# Nanobody mutations against a Clostridium DUF4318 domain-containing protein

Target sequence: MARKCFFIDLDDMPKTDEDICLEVERYCGKNNLPFNFVKKTSPVIAKIKDNNYEITKKYENGRFLNRWILSCKAVN

Starting nanobody (numbered sequentially, like the target): QVQLQESGGGLVQAGGSLRLSCAVSGSGFIIRILGWYRQAPGKQREFVASISGGGTINYRDSVKGRFTISRDNAKNTVYLQMNSLKPEDTAVYYCNALTTGPDDPIIMDEYWGQGTQVTVSS

Folding the sequences together gives this model.
């Protein structure tokens, strides 16, 4: 089974849920992804194109180099 | 549709070697990243190794120097050569793929294999 996902590279650790929402907004604007927030507090949920995504901050130590990311994974 | 099928797991003594394979089947997609994850009982699934379409390879620190990921594009297969195996490597090993369609390079589809058991005895 497939799960829709995408990942946002961050320069720094996001401090608040508002920081997460701002980064999602910036990324979606840059990439022309229509979006709307369903929930702006943890876990942050945004509808992006056709799916709702649960958005979590992670320090990626592996497949995307060592850096902070937002992991955006479809929920159903 | 993408399907992933792992093979090559088994029981091996510490210090031994195993080679895992993951056959990728299907059409209509671009593979962005292929990789291996593992999960021991009671633990979270963890990253082991990955290889991108461009050939970039990453490893979990604890397996560097012991494990090697490689890809045979003609067979559409990714491999994990595991040498100097330790009891802490015991886990179910999963193949993972991140793919896109030709028209959307941003939102990906994530696929998982069914897993293959690796057991390393002391």
């Amino acid at each position: 089974m497939a799960r829709k996902c995408f990942f946002i590279d961050l320069d720094d650790m996001p401090k608040t849920d508002e920081d997460i929402c701002l980064e999602v907004e910036r990324y979606c604007g840059k990439n022309n992804l229509p979006f709307n927030f369903v929930k702006k507090t943890s876990p942050v949920i945004a509808k992006i194109k056709d799916n709702n995504y649960e958005i979590t901050k992670k320090y990626e130590n592996g497949r995307f180099l060592n850096r902070w990311i937002l992991s955006c994974k479809a929920v159903n | 549709q993408v399907q992933l099928q792992e093979s090559g797991g088994g029981l091996v003594q510490a210090g031994g070697s195993l080679r895992l394979s993951c056959a990728v089947s299907g059409s209509g997609f671009i593979i962005r990243i292929l990789g291996w994850y593992r999960q021991a009982p009671g633990k979270q699934r963890e990253f082991v190794a990955s290889i991108s379409g461009g050939g970039t390879i990453n490893y979990r620190d604890s397996v560097k120097g012991r494990f090697t990921i490689s890809r045979d594009n003609a067979k559409n297969t990714v491999y994990l050569q595991m040498n100097s195996l330790k009891p802490e490597d015991t886990a179910v090993y999963y193949c993972n793929a991140l793919t896109t369609g030709p028209d959307d390079p941003i939102i990906m589809d994530e696929y998982w294999g069914q897993g293959t058991q690796v057991t390393v005895s002391s």

All structures and effects described here are model predictions, untested by experiment.

## Trial 1: Ile107→Glu/Asp109→Tyr

In the nanobody's CDR3, Ile107 rests against target Lys4 and Lys49, while Asp109 touches target Ala2 and forms a salt bridge with Lys4. What happens when they become glutamate and tyrosine?

Prediction: Computed binding goes down sharply, and the model cannot place the variant reliably. A new acid near the lysines may not make up for losing both a hydrophobic contact and a salt bridge. The starting design remains the parent sequence, the best so far and the basis for the next trial.

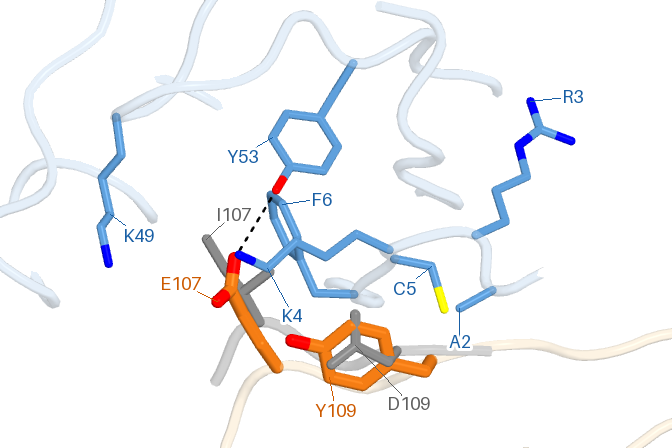
Ile107→Glu/Asp109→Tyr near target Ala2, Lys4 and Lys49, with old side chains gray, new ones orange and target residues blue. In every panel, a dashed line is a polar contact in that particular model; only those that persist from model to model count as bonds in the text.

## Trial 2: Leu98→Tyr/Asp109→Arg

CDR3 Leu98 lies against target Phe7 and Arg63, and Asp109 pairs with target Lys4. How do a larger side chain and a reversed charge fare?

Prediction: The variant is predicted to bind more weakly and is set aside. Tyr98 adds contact with target Cys5 and a hydrogen bond to Arg63, but that arginine loses its bonds to nanobody Asn96 and Glu110. Arg109 puts a positive charge beside target Lys4, so repulsion probably contributes.

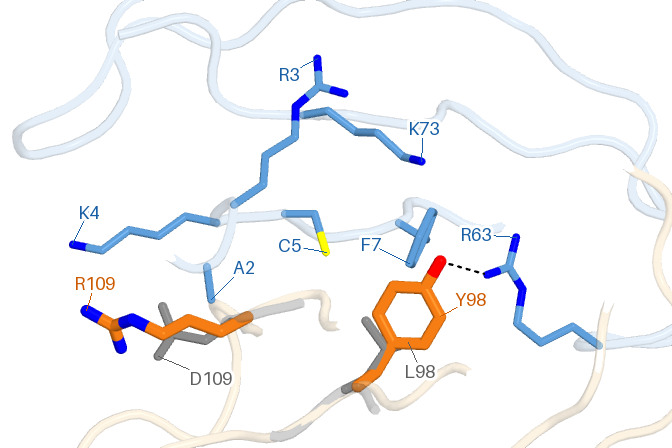
Leu98→Tyr/Asp109→Arg with target Lys4, Cys5, Phe7 and Arg63.

## Trial 3: Leu98→Lys/Asp104→Ser

CDR3 Asp104 forms a salt bridge with target Lys49, and Leu98 touches target Phe7 and Arg63. What if the acid becomes serine and the leucine becomes lysine?

Prediction: The pair underperforms badly in silico, with no dependable binding position. Both mutations make the loop more positive, which probably suits this basic surface poorly.

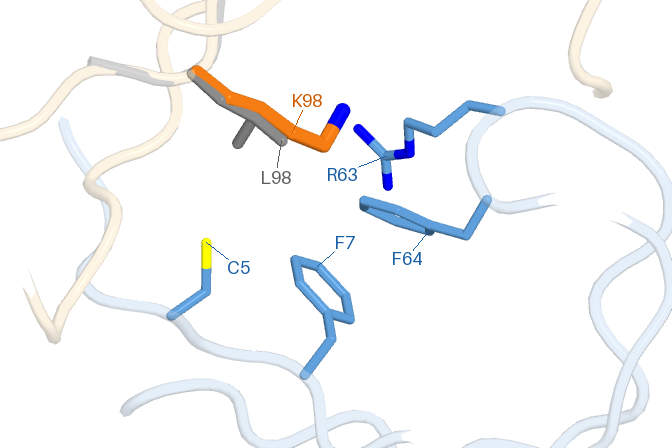
Leu98→Lys near target Phe7 and Arg63, with the variant laid onto the parent's pose.

## Trial 4: Ser50→Tyr/Tyr111→Ile

Ser50 in CDR2 only grazes target Arg63, while Tyr111 in CDR3 contacts target Ala2. What follows from adding a ring at one site and removing one at the other?

Prediction: These mutations are predicted to weaken binding greatly, leaving the complex uncertain. Tyrosine may crowd the space around target Arg63, though losing the ring at 111 could also matter.

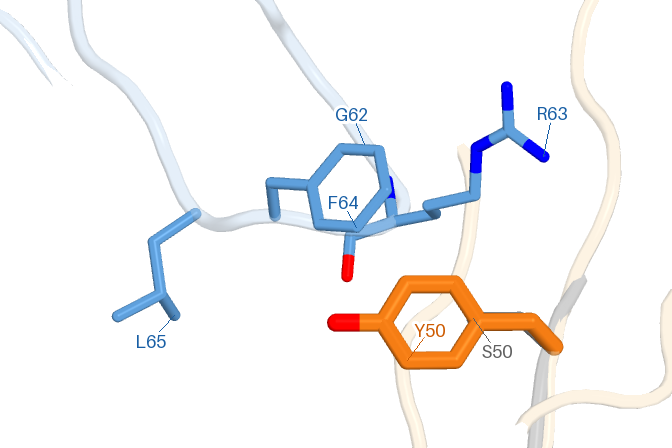
Ser50→Tyr near target Gly62, Arg63 and Phe64, with the variant laid onto the parent's pose.

## Trial 5: Ile33→Val/Ile107→Trp

CDR1 Ile33 sits against target Arg63 and Phe64, and CDR3 Ile107 against target Lys4 and Lys49. What does shrinking the first and enlarging the second do?

Prediction: Computed binding goes down steeply, and no trustworthy arrangement emerges. Valine offers less contact surface and tryptophan may fit poorly between the lysines, but their effects cannot be separated.

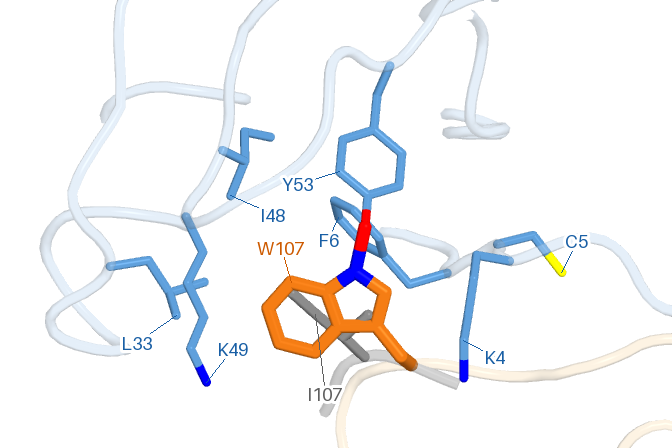
Ile107→Trp among target Lys4, Phe6, Lys49 and Tyr53.

## Trial 6: Ile107→Phe/Glu110→Tyr

CDR3 Glu110 makes a backbone hydrogen bond with target Arg3 and salt bridges with Arg63 and Lys73. Ile107 meets target Lys4 and Lys49. How do aromatic residues fare at both positions?

Prediction: The variant is predicted to bind far more weakly, and its placement is unclear. Tyrosine cannot replace the charge pairs of Glu110, a plausible cost on top of any change in fit at 107.

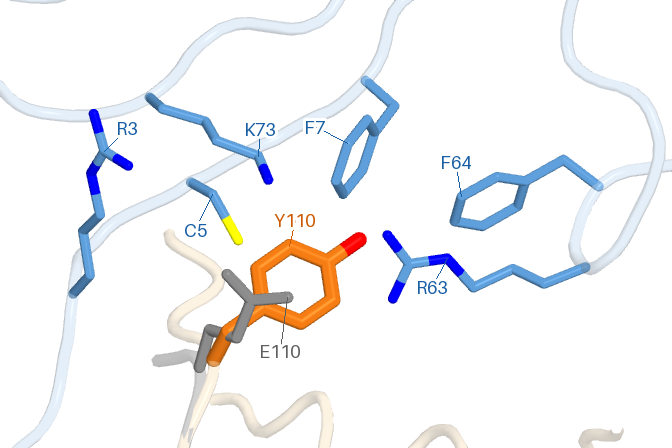
Glu110→Tyr near target Arg3, Arg63 and Lys73, with the variant laid onto the parent's pose.

## Trial 7: Met108→Glu/Glu110→Asp

CDR3 Met108 touches target Phe7, and its backbone hydrogen-bonds to that of target Cys5. Glu110 pairs with target Arg63 and Lys73. What comes of adding one acid and shortening another?

Prediction: This combination strongly underperforms in silico, and the model settles on no reliable complex. Glu108 would put a charge against a hydrophobic ring, while Asp110 may fall short of its partners.

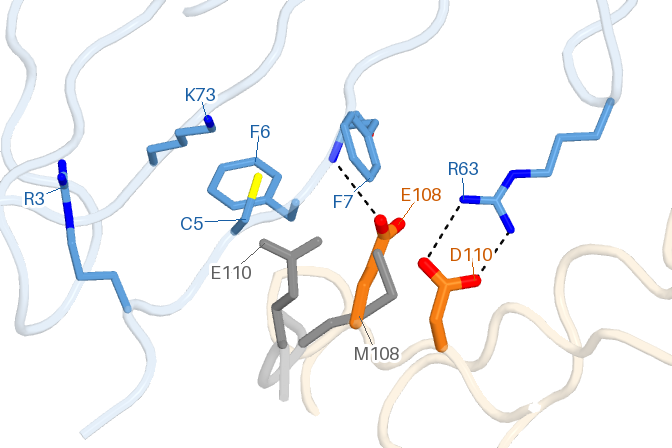
Met108→Glu/Glu110→Asp with target Cys5, Phe7, Arg63 and Lys73.

## Trial 8: Asn58→Lys/Glu110→Asp

CDR2 Asn58 touches target Gly62 and hydrogen-bonds to the backbone of Arg63, one of the salt-bridge partners of nanobody Glu110. What if lysine at 58 accompanies the shorter acid?

Prediction: Computed binding goes down by a wide margin, with the docking left in doubt. Lys58 may be repelled by target Arg63. Both Asp110 variants lose, hinting that reach matters there, although neither isolates it.

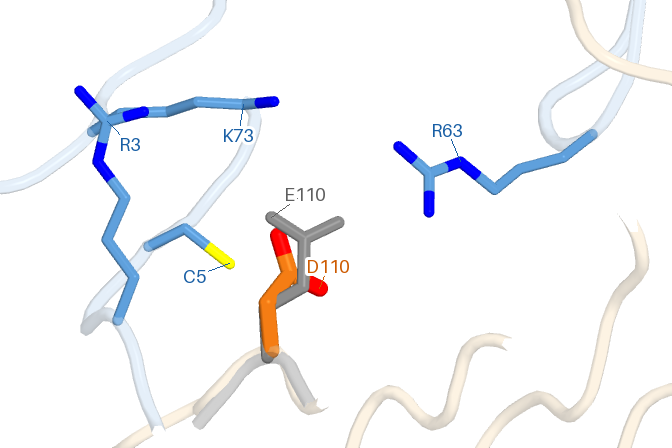
Glu110→Asp near target Arg63 and Lys73, with the variant laid onto the parent's pose.

## Trial 9: Asn58→Gly/Asp104→Glu

Asn58 contacts target Gly62 and the Arg63 backbone, and Asp104 pairs with target Lys49. What results from removing the first side chain and lengthening the second?

Prediction: The variant is predicted to bind more tightly and becomes the parent sequence. Glu104 keeps the salt bridge, and nanobody Ile106 gains contact with target Phe6 and Leu33. Gly58 only brushes target Gly62, while Arg63 loses its interactions with nanobody Asn96, Leu98 and Glu110. The longer acid may let CDR3 settle against more hydrophobic surface, but either mutation could be responsible.

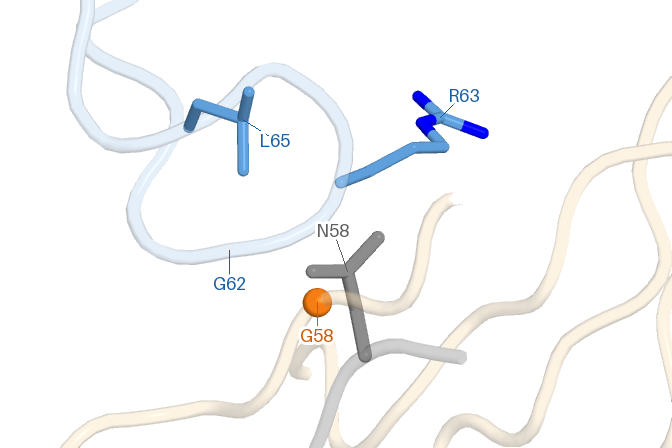
Asn58→Gly beside target Gly62, Arg63 and Leu65.

## Trial 10: Asp109→Val/Glu110→Met

In this parent, Asp109 pairs with target Lys4 and Glu110 with target Lys73. What happens when both CDR3 acids become hydrophobic?

Prediction: The change is predicted to weaken binding severely, and the variant finds no convincing position. Neither new side chain can form a salt bridge, which likely explains the drop.

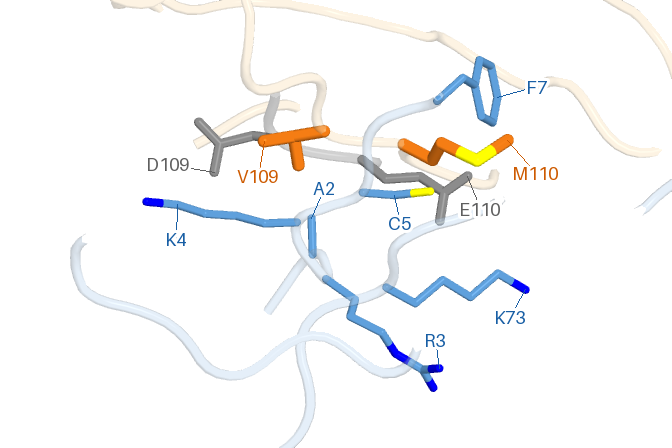
Asp109→Val/Glu110→Met with target Ala2, Arg3, Lys4 and Lys73.

## Trial 11: Ile33→Glu/Gly58→Asn

CDR1 Ile33 lies against target Arg63 and Phe64, while CDR2 Gly58 has only slight contact with target Gly62. What does an acid at 33 do alongside the original asparagine at 58?

Prediction: Computed binding goes up substantially, making this the new parent sequence. Glu33 forms a salt bridge with target Arg63. Nanobody framework residues Arg60 and Asp61 now meet target Asn61, and Met108 adds contact with target Cys5.

The restored Asn58 still only skims target Gly62. Giving Arg63 a charged partner again is therefore the likelier source of the gain, though the mutations are not tested separately.

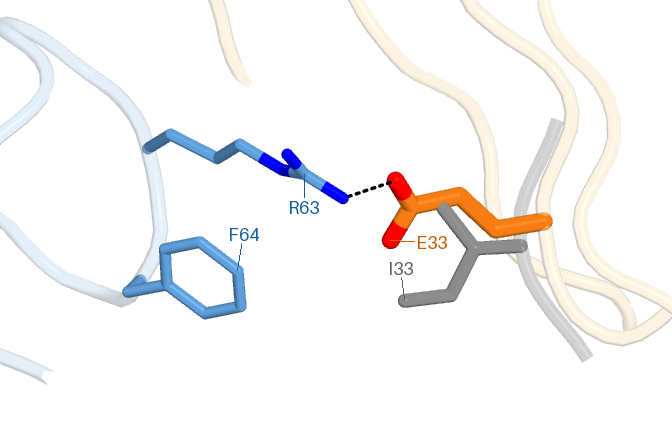
Ile33→Glu beside target Arg63 and Phe64.

## Trial 12: Tyr59→Ala/Ile106→Asn

CDR2 Tyr59 makes marginal contact with target Gly62, whereas CDR3 Ile106 nestles among target Phe6, Tyr27, Asn31 and Leu33. How do alanine and asparagine fare in their places?

Prediction: The variant is predicted to bind much more weakly, with no credible placement. Asparagine probably suits the largely hydrophobic patch poorly, and removing Tyr59 may disturb the nanobody's own structure.

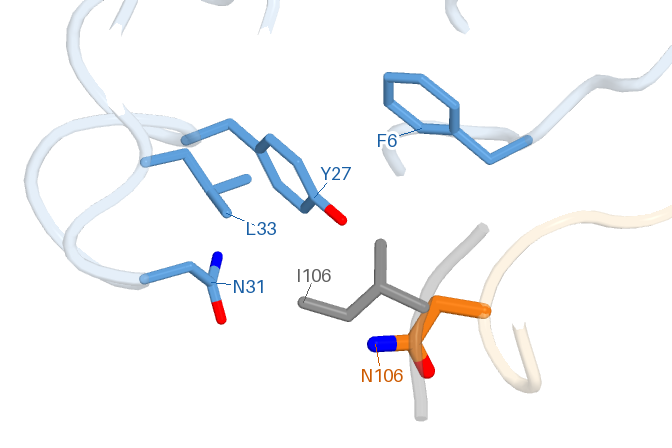
Ile106→Asn among target Phe6, Tyr27, Asn31 and Leu33.

## Trial 13: Glu33→Trp/Ile107→Tyr

Glu33 pairs with target Arg63, and Ile107 now rests on target Lys4. What is the effect of a large ring at each site?

Prediction: The pair underperforms heavily in silico, and the binding geometry is unresolved. Tryptophan gives up the salt bridge, while tyrosine may fit poorly at 107, as the other rings tried there may.

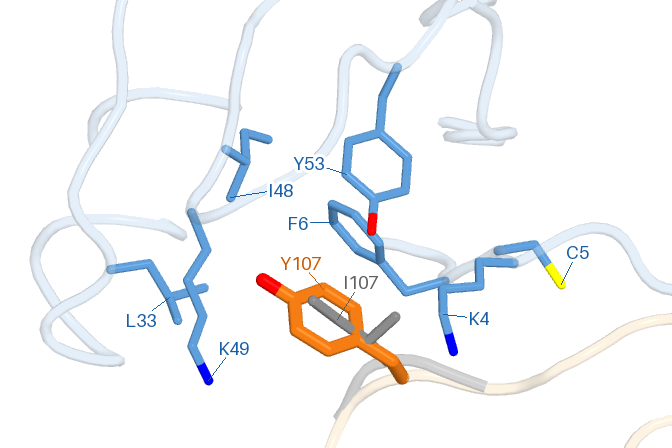
Ile107→Tyr near target Lys4, Lys49 and Tyr53.

## Trial 14: Glu33→Asp/Gly53→Ser

Glu33 reaches target Arg63, while CDR2 Gly53 has no consistent contact with the target. What if the acid is shortened and the glycine gains a side chain?

Prediction: Computed binding goes down a long way. Asp33 keeps the salt bridge, Ser53 makes no lasting contact, and Ile107 gains contact with target Tyr53. However, nanobody Arg60 and Asp61 lose their hold on target Asn61, including Asp61's hydrogen bonds. The shorter acid may shift the nanobody, or serine may reshape CDR2; the contacts do not tell which.

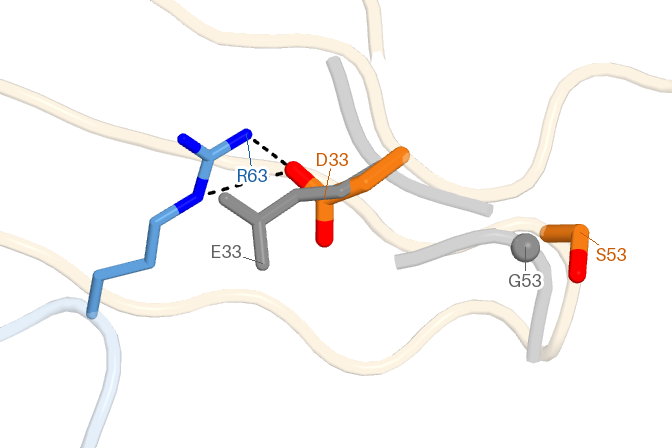
Glu33→Asp/Gly53→Ser, shown with target Arg63.

## Trial 15: Tyr59→His/Ile106→Met

Tyr59 sits at the edge of target Gly62, and Ile106 contacts target Phe6, Tyr27, Asn31 and Leu33. What happens with replacements that keep a ring at 59 and hydrophobicity at 106?

Prediction: These mutations are predicted to weaken binding markedly, and the model cannot dock the variant with confidence. The patch may prefer isoleucine's branched shape, but both trials at 106 also remove Tyr59.

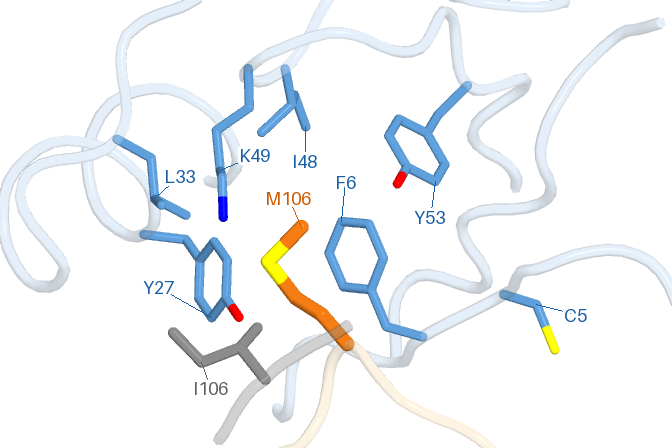
Ile106→Met near target Phe6, Tyr27 and Leu33.

## Trial 16: Tyr59→His/Ile107→Asn

Ile107 leans on target Lys4, and Tyr59 lightly touches target Gly62. How does histidine at 59 fare with a polar residue at 107?

Prediction: The variant falls far behind, underperforming in silico with no reliable binding position. Asparagine may lose hydrophobic contact with the lysine's carbon chain. All three Tyr59 variants lose, so that residue could matter more than its slight contact suggests.

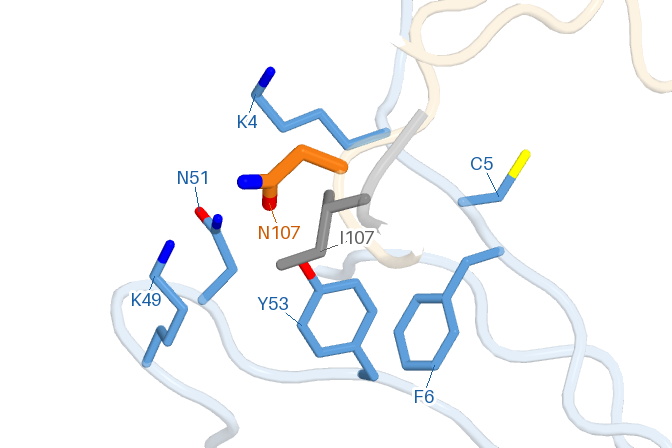
Ile107→Asn near target Lys4, Phe6 and Lys49.

## The final design

The best design comes from trial 11. It differs from the start by Ile33→Glu/Asp104→Glu and is predicted to bind much more tightly, with a confidently modelled interface.

Final sequence: QVQLQESGGGLVQAGGSLRLSCAVSGSGFIIRELGWYRQAPGKQREFVASISGGGTINYRDSVKGRFTISRDNAKNTVYLQMNSLKPEDTAVYYCNALTTGPDEPIIMDEYWGQGTQVTVSS

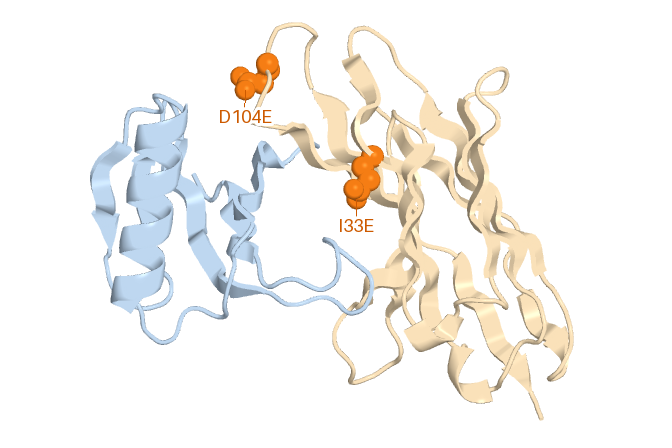
The final complex, with the target pale blue, the nanobody pale orange and the side chains that differ from the start as orange spheres.

## What this target wants from a binder

The predictions favor acids that meet the target's basic residues: nanobody Glu33 with Arg63, Glu104 with Lys49, Asp109 with Lys4 and Glu110 with Lys73. Length seems to matter as well as charge, with glutamate favored over aspartate at 33, 104 and 110.

They also favor hydrophobic side chains in the middle of CDR3: Ile106 against target Phe6, Tyr27 and Leu33, Ile107 against Lys4, and Met108 against Cys5 and Phe7. Backbone hydrogen bonds from nanobody positions 108 and 110 hold the loop along the target's strand. In the framework, Tyr37 and Phe47 meet target Arg63, while Arg60 and Asp61 meet target Asn61.

The predictions argue against adding positive charge, removing these acids, making positions 106 to 108 polar, placing rings at 107 or replacing Tyr59. Because every trial changes two residues, each single-position preference remains an inference.